Biochemist: The target is a STAS domain-containing protein from Pandoraea: MLALQTDLTHDTAGDVLAQAIDRIDAGETQVDCAGLAHFDSSALAVLLALRRHASRRGSTLAFTNLPTGLASLALVYGVDHLLSS

The starting binder is a 124-residue nanobody: QWQLVESGGGLVQAGGSLRLSCTASGRTFSIDMYGWYRQTAGNEREWVAYIFIADITIYADSVKGRFTISRDNAKNTVYLQMNSLKPEDTAVYYCAAEDLEDDDYTDGGDYDSWGQGTPVTVSS

Modelled complex:
């Protein structure tokens, strides 16, 4: 299980994505969002990029404990169905 | 299914600039996501930048502030403007495109998803 840390914003997105890719390459299949406290639209982009990366490796990511605010952003951009477990 | 053709690479001095292009063909409706990757000899392919619907962009820390991803949906083309190039940016650059709704994609994972790439060499 890959547990996201408190910050996933413009400033942290690149580092978070790179570290998460390494964890997915090591076999993680679950992304736990319970720790997210500060996020913007970059968080959505990171989750979608991770979903894509796992799919290319023939695996499926499960996203758990999506914060309500992030779920609302996904809805606004029309991609909420892609993050549903 | 669509195909990707990368172009715009070459040899450039450190501090210089290049603009890469990638055109998706064989499909005529919108692509939700484009990405750029790069690969050096003996290493795994490394993510560089993504652009999503509504022009949400994310960049690898190593290129943030120097590279800009953009797109032209009418041409099914993504661009990577690379400024302030460093020798560490030397790699073959590959693009990726995906319709997120369809879960189809034209990049890595299997051997017929990637194009040949466009080589970039940055000399000191």
């Amino acid at each position: 299980m890959l547990a996201l840390q408190t910050d996933l914003t413009h400033d942290t997105a690149g580092d978070v994505l790179a570290q998460a890719i390494d964890r997915i390459d090591a076999g993680e299949t679950q992304v736990d969002c319970a720790g997210l406290a500060h996020f913007d639209s970059s968080a959505l982009a990171v989750l979608l990029a991770l979903r894509r990366h796992a799919s290319r490796r023939g695996s499926t990511l499960a996203f758990t404990n999506l914060p309500t605010g992030l779920a609302s952003l996904a809805l606004v951009y029309g991609v909420d169905h892609l993050l549903s477990s | 299914q669509w195909q990707l053709v990368e172009s715009g690479g070459g040899l450039v001095q450190a501090g210089g600039s290049l603009r890469l292009s990638c055109t998706a063909s064989g499909r005529t409706f919108s692509i939700d996501m484009y990405g750029w990757y790069r690969q050096t000899a003996g290493n795994e392919r490394e993510w560089v930048a993504y652009i999503f619907i509504a022009d949400i962009t994310i960049y690898a820390d190593s290129v943030k502030g120097r590279f800009t991803i953009s797109r032209d949906n009418a041409k099914n083309t993504v661009y990577l403007q690379m400024n302030s190039l460093k020798p560490e940016d030397t790699a073959v650059y590959y693009c990726a495109a995906e319709d997120l709704e369809d879960d189809d994609y034209t990049d890595g994972g299997d051997y017929d998803s990637w194009g040949q790439g466009t080589p970039v060499t940055v000399s000191s």

Where do they meet?

Structural biologist: On a largely helical face of the target. None of these binders has been made or assayed, so structures and binding effects alike are predictions. Numbering runs sequentially along each chain, without an antibody scheme.

The binder's CDR2 lays Y50, F52, I56 and I58 over a mostly nonpolar patch that includes target L17, A45, V46, L48, A49 and Y77. In CDR3, E98 and D103 form salt bridges with target R52 and R51, respectively. Framework W47 rests against target G14 and L17.

Biochemist: How does predicted binding shift with I58M, E101T and G109Y? I58 contacts target A13, S42, A45 and V46, while E101 grazes target G78 and G109 grazes R56.

Structural biologist: Predicted binding shifts sharply downward, so the start remains our reference, the best design so far. The mutant cannot be placed reliably on the target, leaving no contacts to show which replacement is responsible.

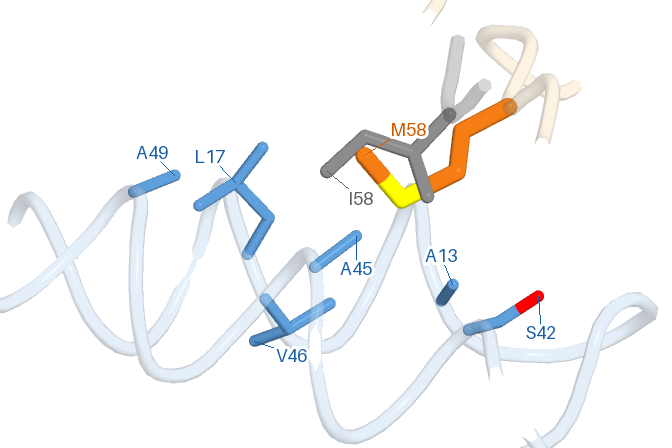
I58M is shown with the old side chain gray, the new one orange, and target A13, L17, S42, A45, V46 and A49 blue. Throughout, dashed lines are the polar contacts of just the one model drawn; the discussion ignores those that don't recur across predictions.

Biochemist: Is the I56L, D103T, T106Y mutant predicted to be stronger or weaker? I56 touches target S41 and Y77, D103 pairs with target R51, and T106 has no steady partner.

Structural biologist: Stronger in the prediction, and it becomes the reference. L56 keeps both contacts and adds target L44 and V79, while T103 and Y106 make no lasting contact. Binder Y50 also gains a hydrogen bond to target R52, and I53 meets target V79. Leucine branches farther from the backbone than isoleucine and may fit this patch better, though its contribution isn't isolated.

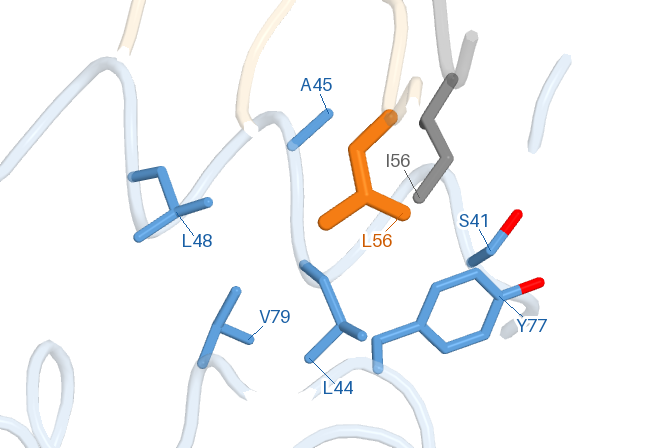
I56L is shown with target S41, L44, Y77 and V79.

Biochemist: Does A54G make a better or worse binder, as modelled? A54 rests on target Y77.

Structural biologist: Neither; predicted binding stays comparable, and the reference stands. Glycine only brushes Y77, suggesting that the alanine methyl contributes little.

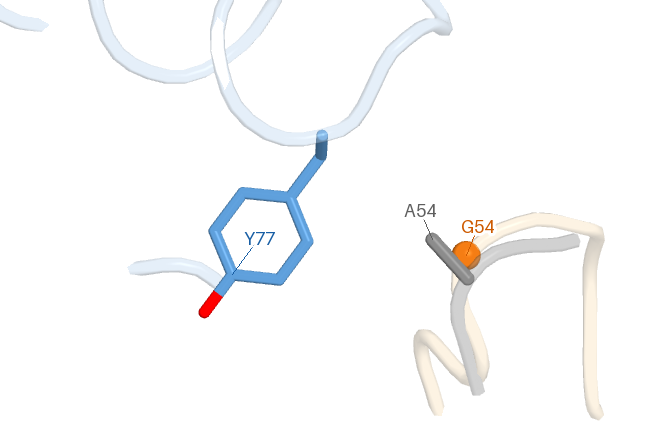
A54G is shown beside target Y77.

Biochemist: What is T57R likely to do? This CDR2 threonine hardly reaches target A45.

Structural biologist: It is expected to diminish binding, so T57 stays. Arginine makes the same marginal contact, which leaves the loss unexplained.

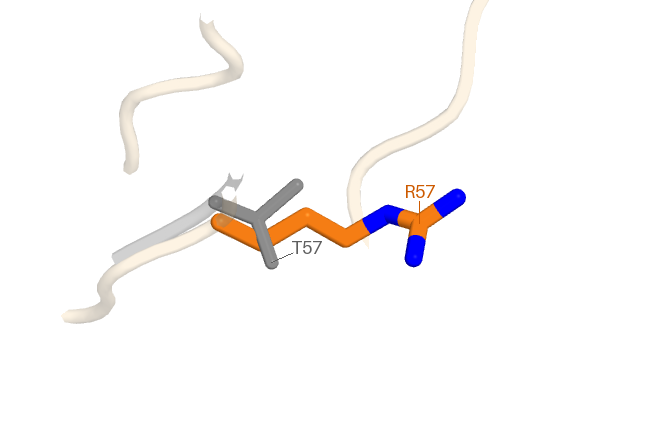
T57R is shown with no target residue close enough to draw.

Biochemist: Would M33Y, F52H and E101D be expected to raise or lower binding? M33, in CDR1, touches target R52. F52 covers target A45, L48 and A49, and E101 hydrogen-bonds to target H81 and contacts L82.

Structural biologist: Lower it greatly, by prediction, so none is kept. Y33 contacts target L48 and R52 and bonds to the L48 backbone, but H52 retains only L48 and D101 disengages. A smaller, more polar ring probably covers the nonpolar helix face poorly, and aspartate may be too short to reach H81.

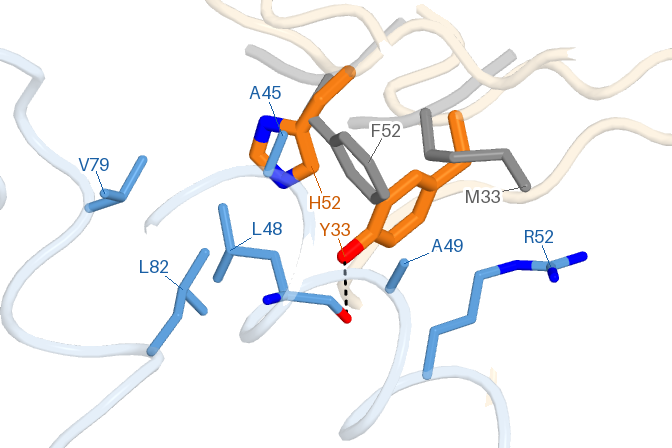
F52H and M33Y are shown with target A45, L48, A49 and R52.

Biochemist: Does predicted binding shift with E98D, L100F and T103V? E98 forms salt bridges with target R52 and R56. L100 lies against target R52 and L82, with a backbone hydrogen bond to R51. T103 has no steady partner.

Structural biologist: Computed binding shifts downward, and the reference holds. D98 keeps only the R52 bridge, F100 adds target L48 but loses the hydrogen bond, and V103 stays unengaged. The bulkier ring may sit awkwardly, but the three effects can't be separated.

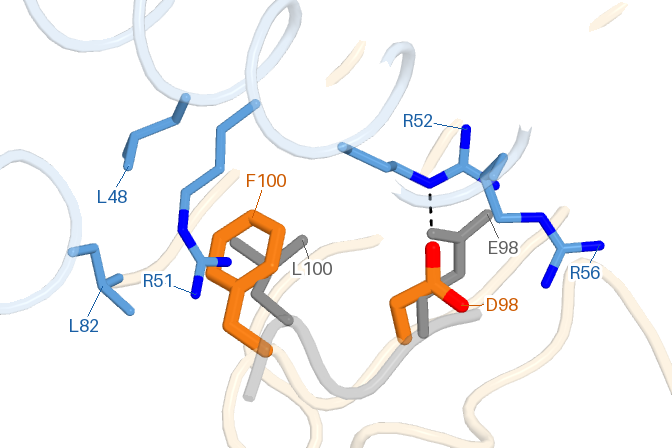
L100F and E98D are shown with target L48, R51, R52, R56 and L82.

Biochemist: Is L100D with E101V and T103S expected to be stronger or weaker? Both L100 and E101 lean on target L82, alongside their other contacts.

Structural biologist: Weaker, as modelled, so it is set aside. D100 merely skims L82, and neither V101 nor S103 holds a contact. Putting a charge beside leucine and removing the bond to target H81 are both plausible costs.

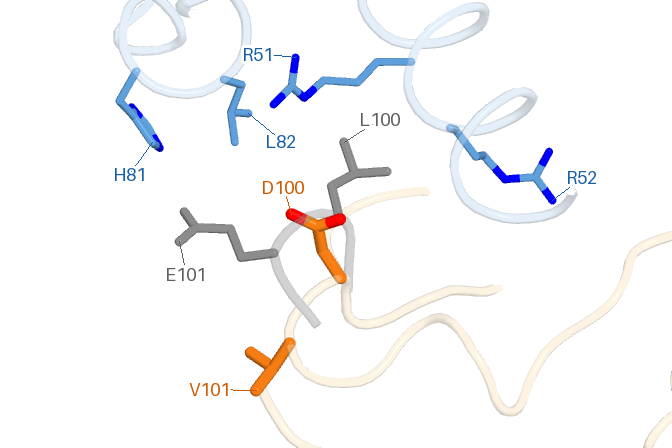
L100D and E101V are shown with target R51, R52, H81 and L82.

Biochemist: Does L56F give a better or worse binder, as computed? L56 sits among target S41, L44, Y77 and V79.

Structural biologist: A far worse one in the prediction, so leucine stays. F56 loses V79 and the binder moves, also parting I53 from target V79 and E98 from target R56. The rigid ring is probably too bulky for this spot.

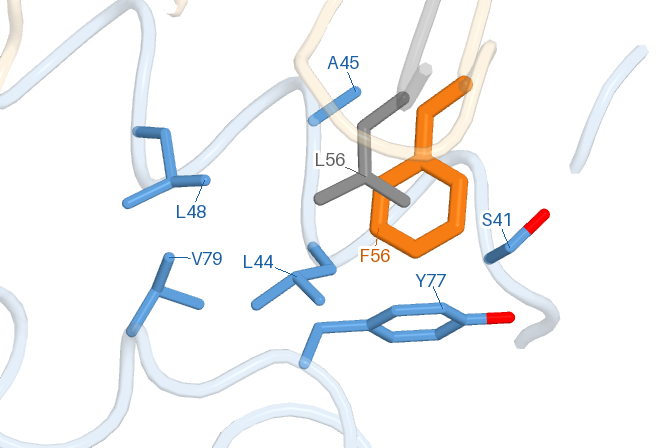
L56F is shown with target S41, L44, Y77 and V79.

Biochemist: What is I53P likely to do in CDR2, where I53 contacts target V79?

Structural biologist: It is predicted to enhance binding, and this mutant becomes the reference. P53 still meets V79, while binder Y50 loses target L17, so contacts don't explain the gain. Proline restricts the backbone and may hold the loop in a suitable shape.

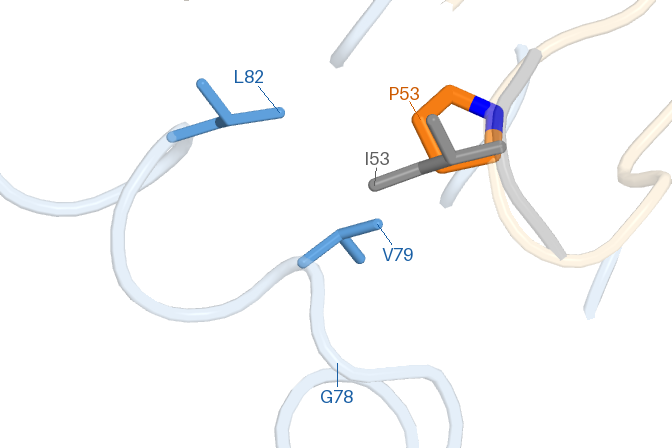
I53P is shown with target G78, V79 and L82.

Biochemist: Would L56M be expected to raise or lower binding? L56 still touches target S41, L44, Y77 and V79.

Structural biologist: A steep drop is predicted, and the reference is unchanged. M56 keeps only L44 and Y77, the pose moves, and binder I58 leaves target A13 and L17. Being hydrophobic seems insufficient here; flexible, unbranched methionine may not seat the loop as leucine does.

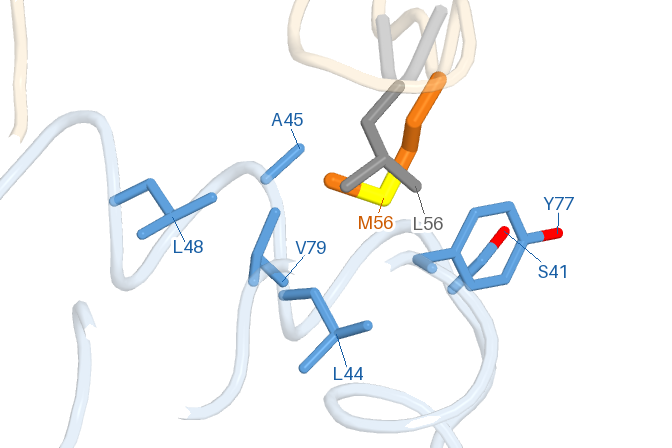
L56M is shown with target S41, L44, Y77 and V79.

Biochemist: How does computed binding shift with E101R? The glutamate hydrogen-bonds to target H81.

Structural biologist: Downward, by prediction, so E101 stays. Arginine only brushes target H81 and L82. The long, positive side chain apparently cannot stand in for the carboxylate as the histidine's partner.

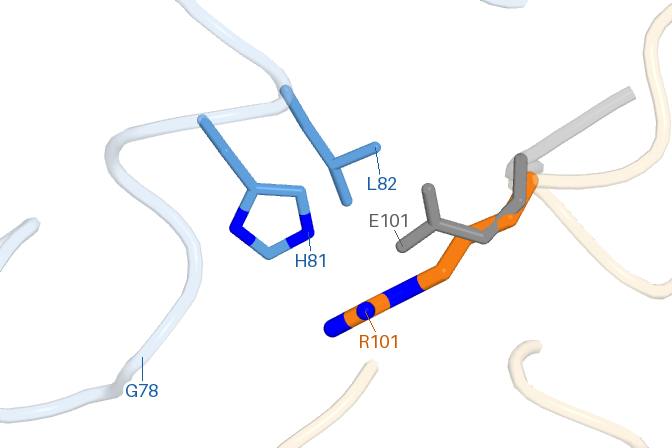
E101R is shown with target G78, H81 and L82.

Biochemist: Is the A54G, I58L, E98D, Y111F mutant predicted to be stronger or weaker? A54 touches target Y77, and I58 covers target A13, L17, A45 and V46. E98 bridges target R52 and R56, and Y111 grazes R56.

Structural biologist: Stronger, as computed, and all four enter the reference. G54 only skims Y77, L58 keeps just A45 and V46, and D98 bridges R52 alone. However, F111 settles against R52, binder positions 108, 109 and 111 gain backbone hydrogen bonds with R56, and P53 reaches target L82.

The benefit may come from CDR3 gathering around the two arginines. No replacement earns sole credit, since A54G alone is about neutral and E98D also appears in a mutant predicted to be weaker.

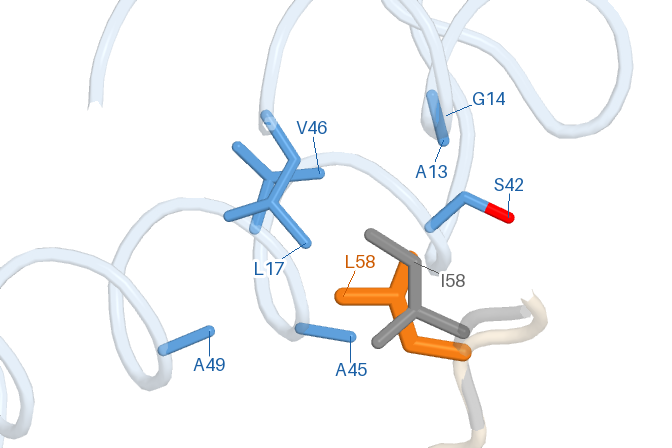
I58L is shown with target A13, L17, A45 and V46.

Biochemist: Do G54D, D98N and D107P make a better or worse binder, as modelled? G54 brushes target Y77, while D98 and D107 pair with target R52 and R56, respectively.

Structural biologist: A much worse one, by prediction, and none carries forward. No dependable pose emerges. Removing two acidic partners of the arginines is a plausible cause, though the proline or the new charge at 54 could also interfere.

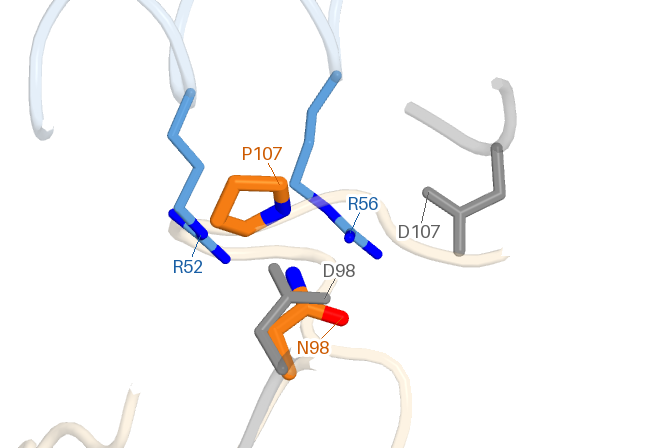
D107P and D98N are overlaid on the reference pose beside target R52 and R56.

Biochemist: What are P53I, L56I, D98E and F111Y likely to do? P53 touches target L82, L56 fills its usual patch, D98 pairs with target R52, and F111 engages R52 and R56.

Structural biologist: They are expected to diminish binding greatly, so the reference stands. I53 only grazes target Y77 and V79, and I56 trades target L44 and V79 for A45. E98 keeps the salt bridge, but Y111 disengages and binder G108 loses its bond to R56. Restoring these starting residues seems to loosen both loops.

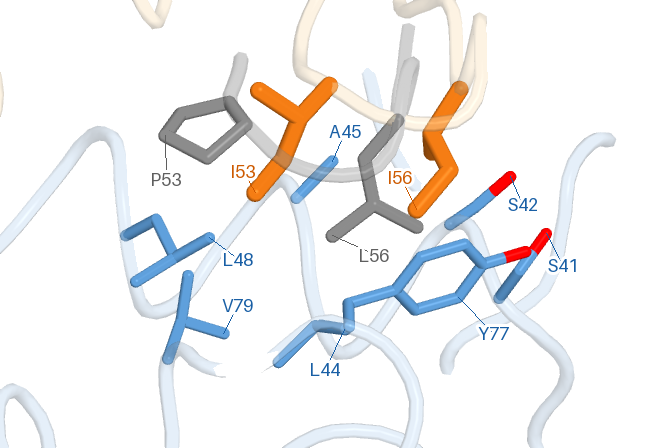
L56I and P53I are shown with target S41, L44, A45, Y77 and V79.

Biochemist: Would Y50L, F52V, E101I and G109Y be expected to raise or lower binding? Y50 touches target A49, and F52 covers A45, L48 and A49. E101 engages target H81 and L82, and G109 has a backbone bond with target R56.

Structural biologist: Lower it markedly, as modelled, so all are dropped. L50 barely reaches the target, V52 loses A49, I101 keeps only L82, and Y109 has no stable contact. Smaller side chains probably cannot cover the helix as the two rings do, and the lost hydrogen bonds may add to the cost.

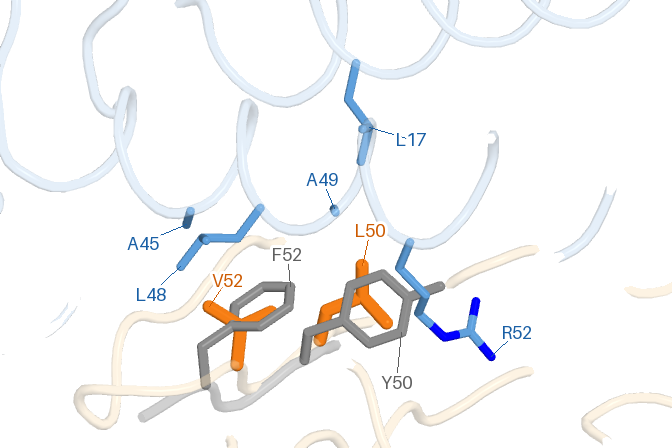
F52V and Y50L are shown with target L17, A45, L48, A49 and R52.

Biochemist: Does computed binding shift with G109D, given that glycine's backbone bond with target R56?

Structural biologist: No real shift is predicted, and G109 stays. D109 only skims R56, so that bond appears dispensable, perhaps because neighbouring residues also hold the arginine.

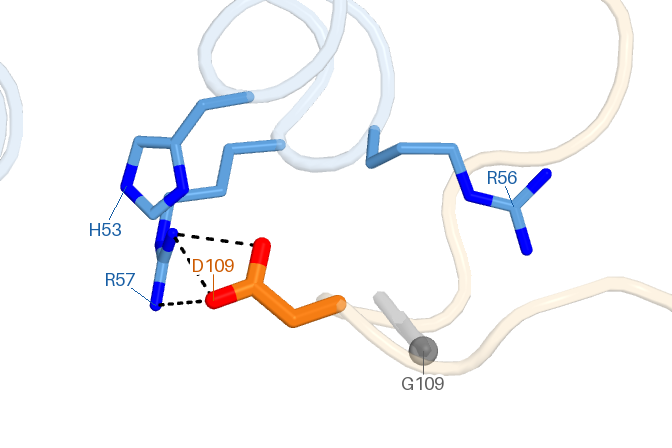
G109D is shown with target H53, R56 and R57.

Biochemist: Is D110T expected to be stronger or weaker? D110 has backbone hydrogen bonds with target R52 and R56.

Structural biologist: Neither; it is predicted to be on par, and isn't adopted. T110 keeps only the R52 bond and binder D112 loses its bridge to R56, but binder D107 now lies against that arginine. The changes may offset each other.

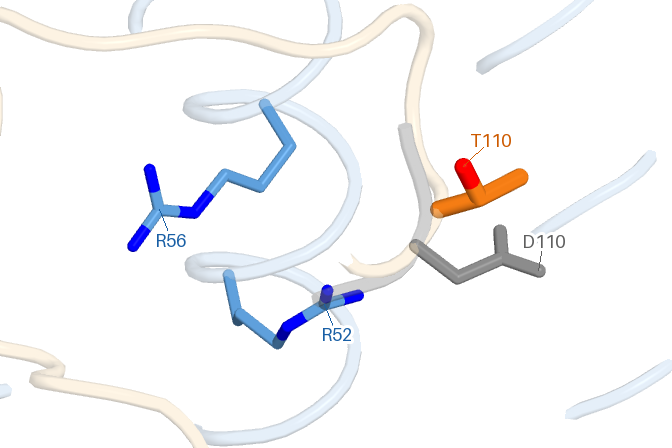
D110T is shown with target R52 and R56.

Biochemist: Do L56I, T57E, L100I and F111Y give a better or worse binder, as computed? L56 contacts target S41, L44, Y77 and V79, and T57 grazes A45. L100 touches target R52 and L82, and F111 engages R52 and R56.

Structural biologist: Far worse in the prediction, so the reference holds. Without a reliable pose, no contacts explain it. L56I and F111Y also occur together in another large predicted loss, which makes them suspects without isolating either.

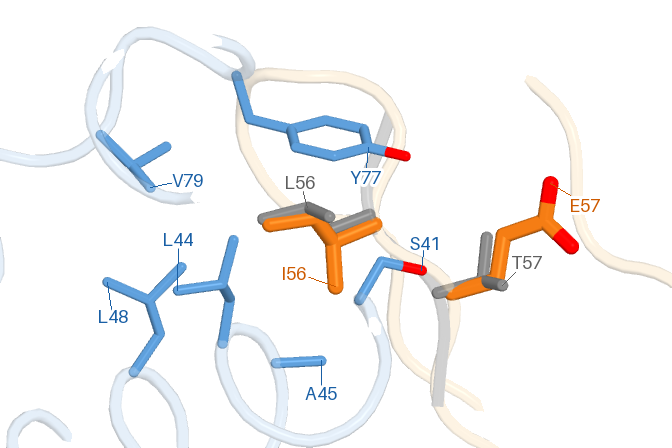
L56I and T57E are overlaid on the reference pose near target S41, L44, A45, Y77 and V79.

Biochemist: What is D107N likely to do? D107 forms a salt bridge with target R56.

Structural biologist: Likely nothing to predicted binding, and D107 stays. N107 lies against R56 with a backbone-to-backbone hydrogen bond. Binder D99 and D102 gain backbone bonds with that arginine as G109 and D110 lose theirs, suggesting that the loop can compensate for the missing charge.

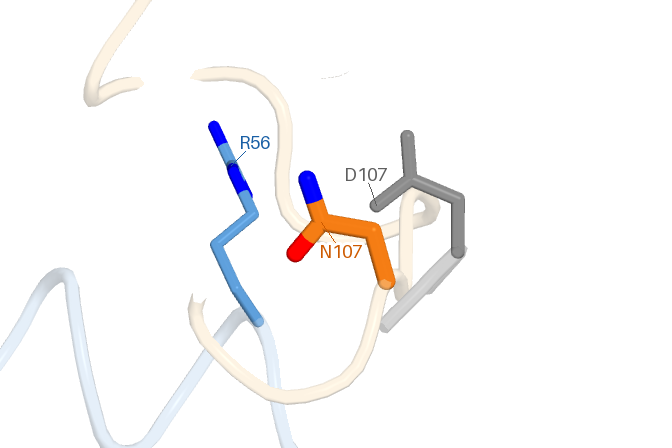
D107N is shown beside target R56.

Biochemist: Which design is best overall?

Structural biologist: The reference carrying I53P, A54G, I56L, I58L, E98D, D103T, T106Y and Y111F. It has a confidently modelled interface and is predicted to bind far better than the start: QWQLVESGGGLVQAGGSLRLSCTASGRTFSIDMYGWYRQTAGNEREWVAYIFPGDLTLYADSVKGRFTISRDNAKNTVYLQMNSLKPEDTAVYYCAADDLEDTDYYDGGDFDSWGQGTPVTVSS

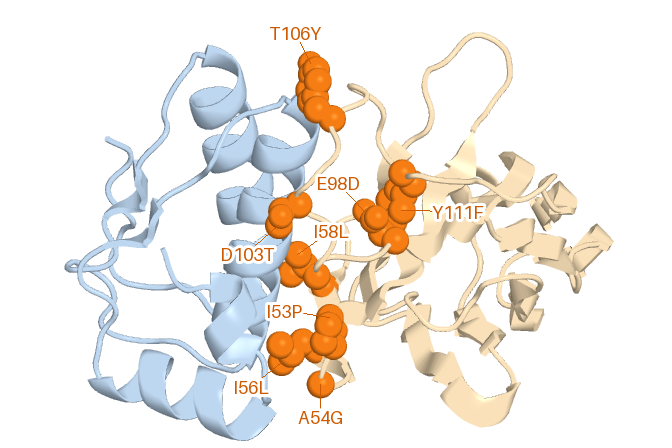
The final complex is shown with the target pale blue, the binder pale orange, and side chains that differ from the start as orange spheres.

Biochemist: What does this target want from a binder?

Structural biologist: The predictions favor a closely fitted, nonpolar CDR2. The clearest preference is leucine at 56, against target S41, L44, Y77 and V79, and proline at 53 helps on its own. Aromatic Y50 and F52, with L58, cover target A45, V46, L48 and A49, though the evidence there comes from combined replacements.

In CDR3, they favor leucine at 100 against target R52 and L82, glutamate at 101 for target H81, and a loop that surrounds target R52 and R56, probably helped by an acid at 98 and phenylalanine at 111. Binder positions 107, 109 and 110 each tolerate the small polar replacement tried alone.

They disfavor phenylalanine or methionine at 56 and arginine at 57 or 101. Less certainly, they argue against shrinking the CDR2 aromatics or removing the acids at 98 and 107 together.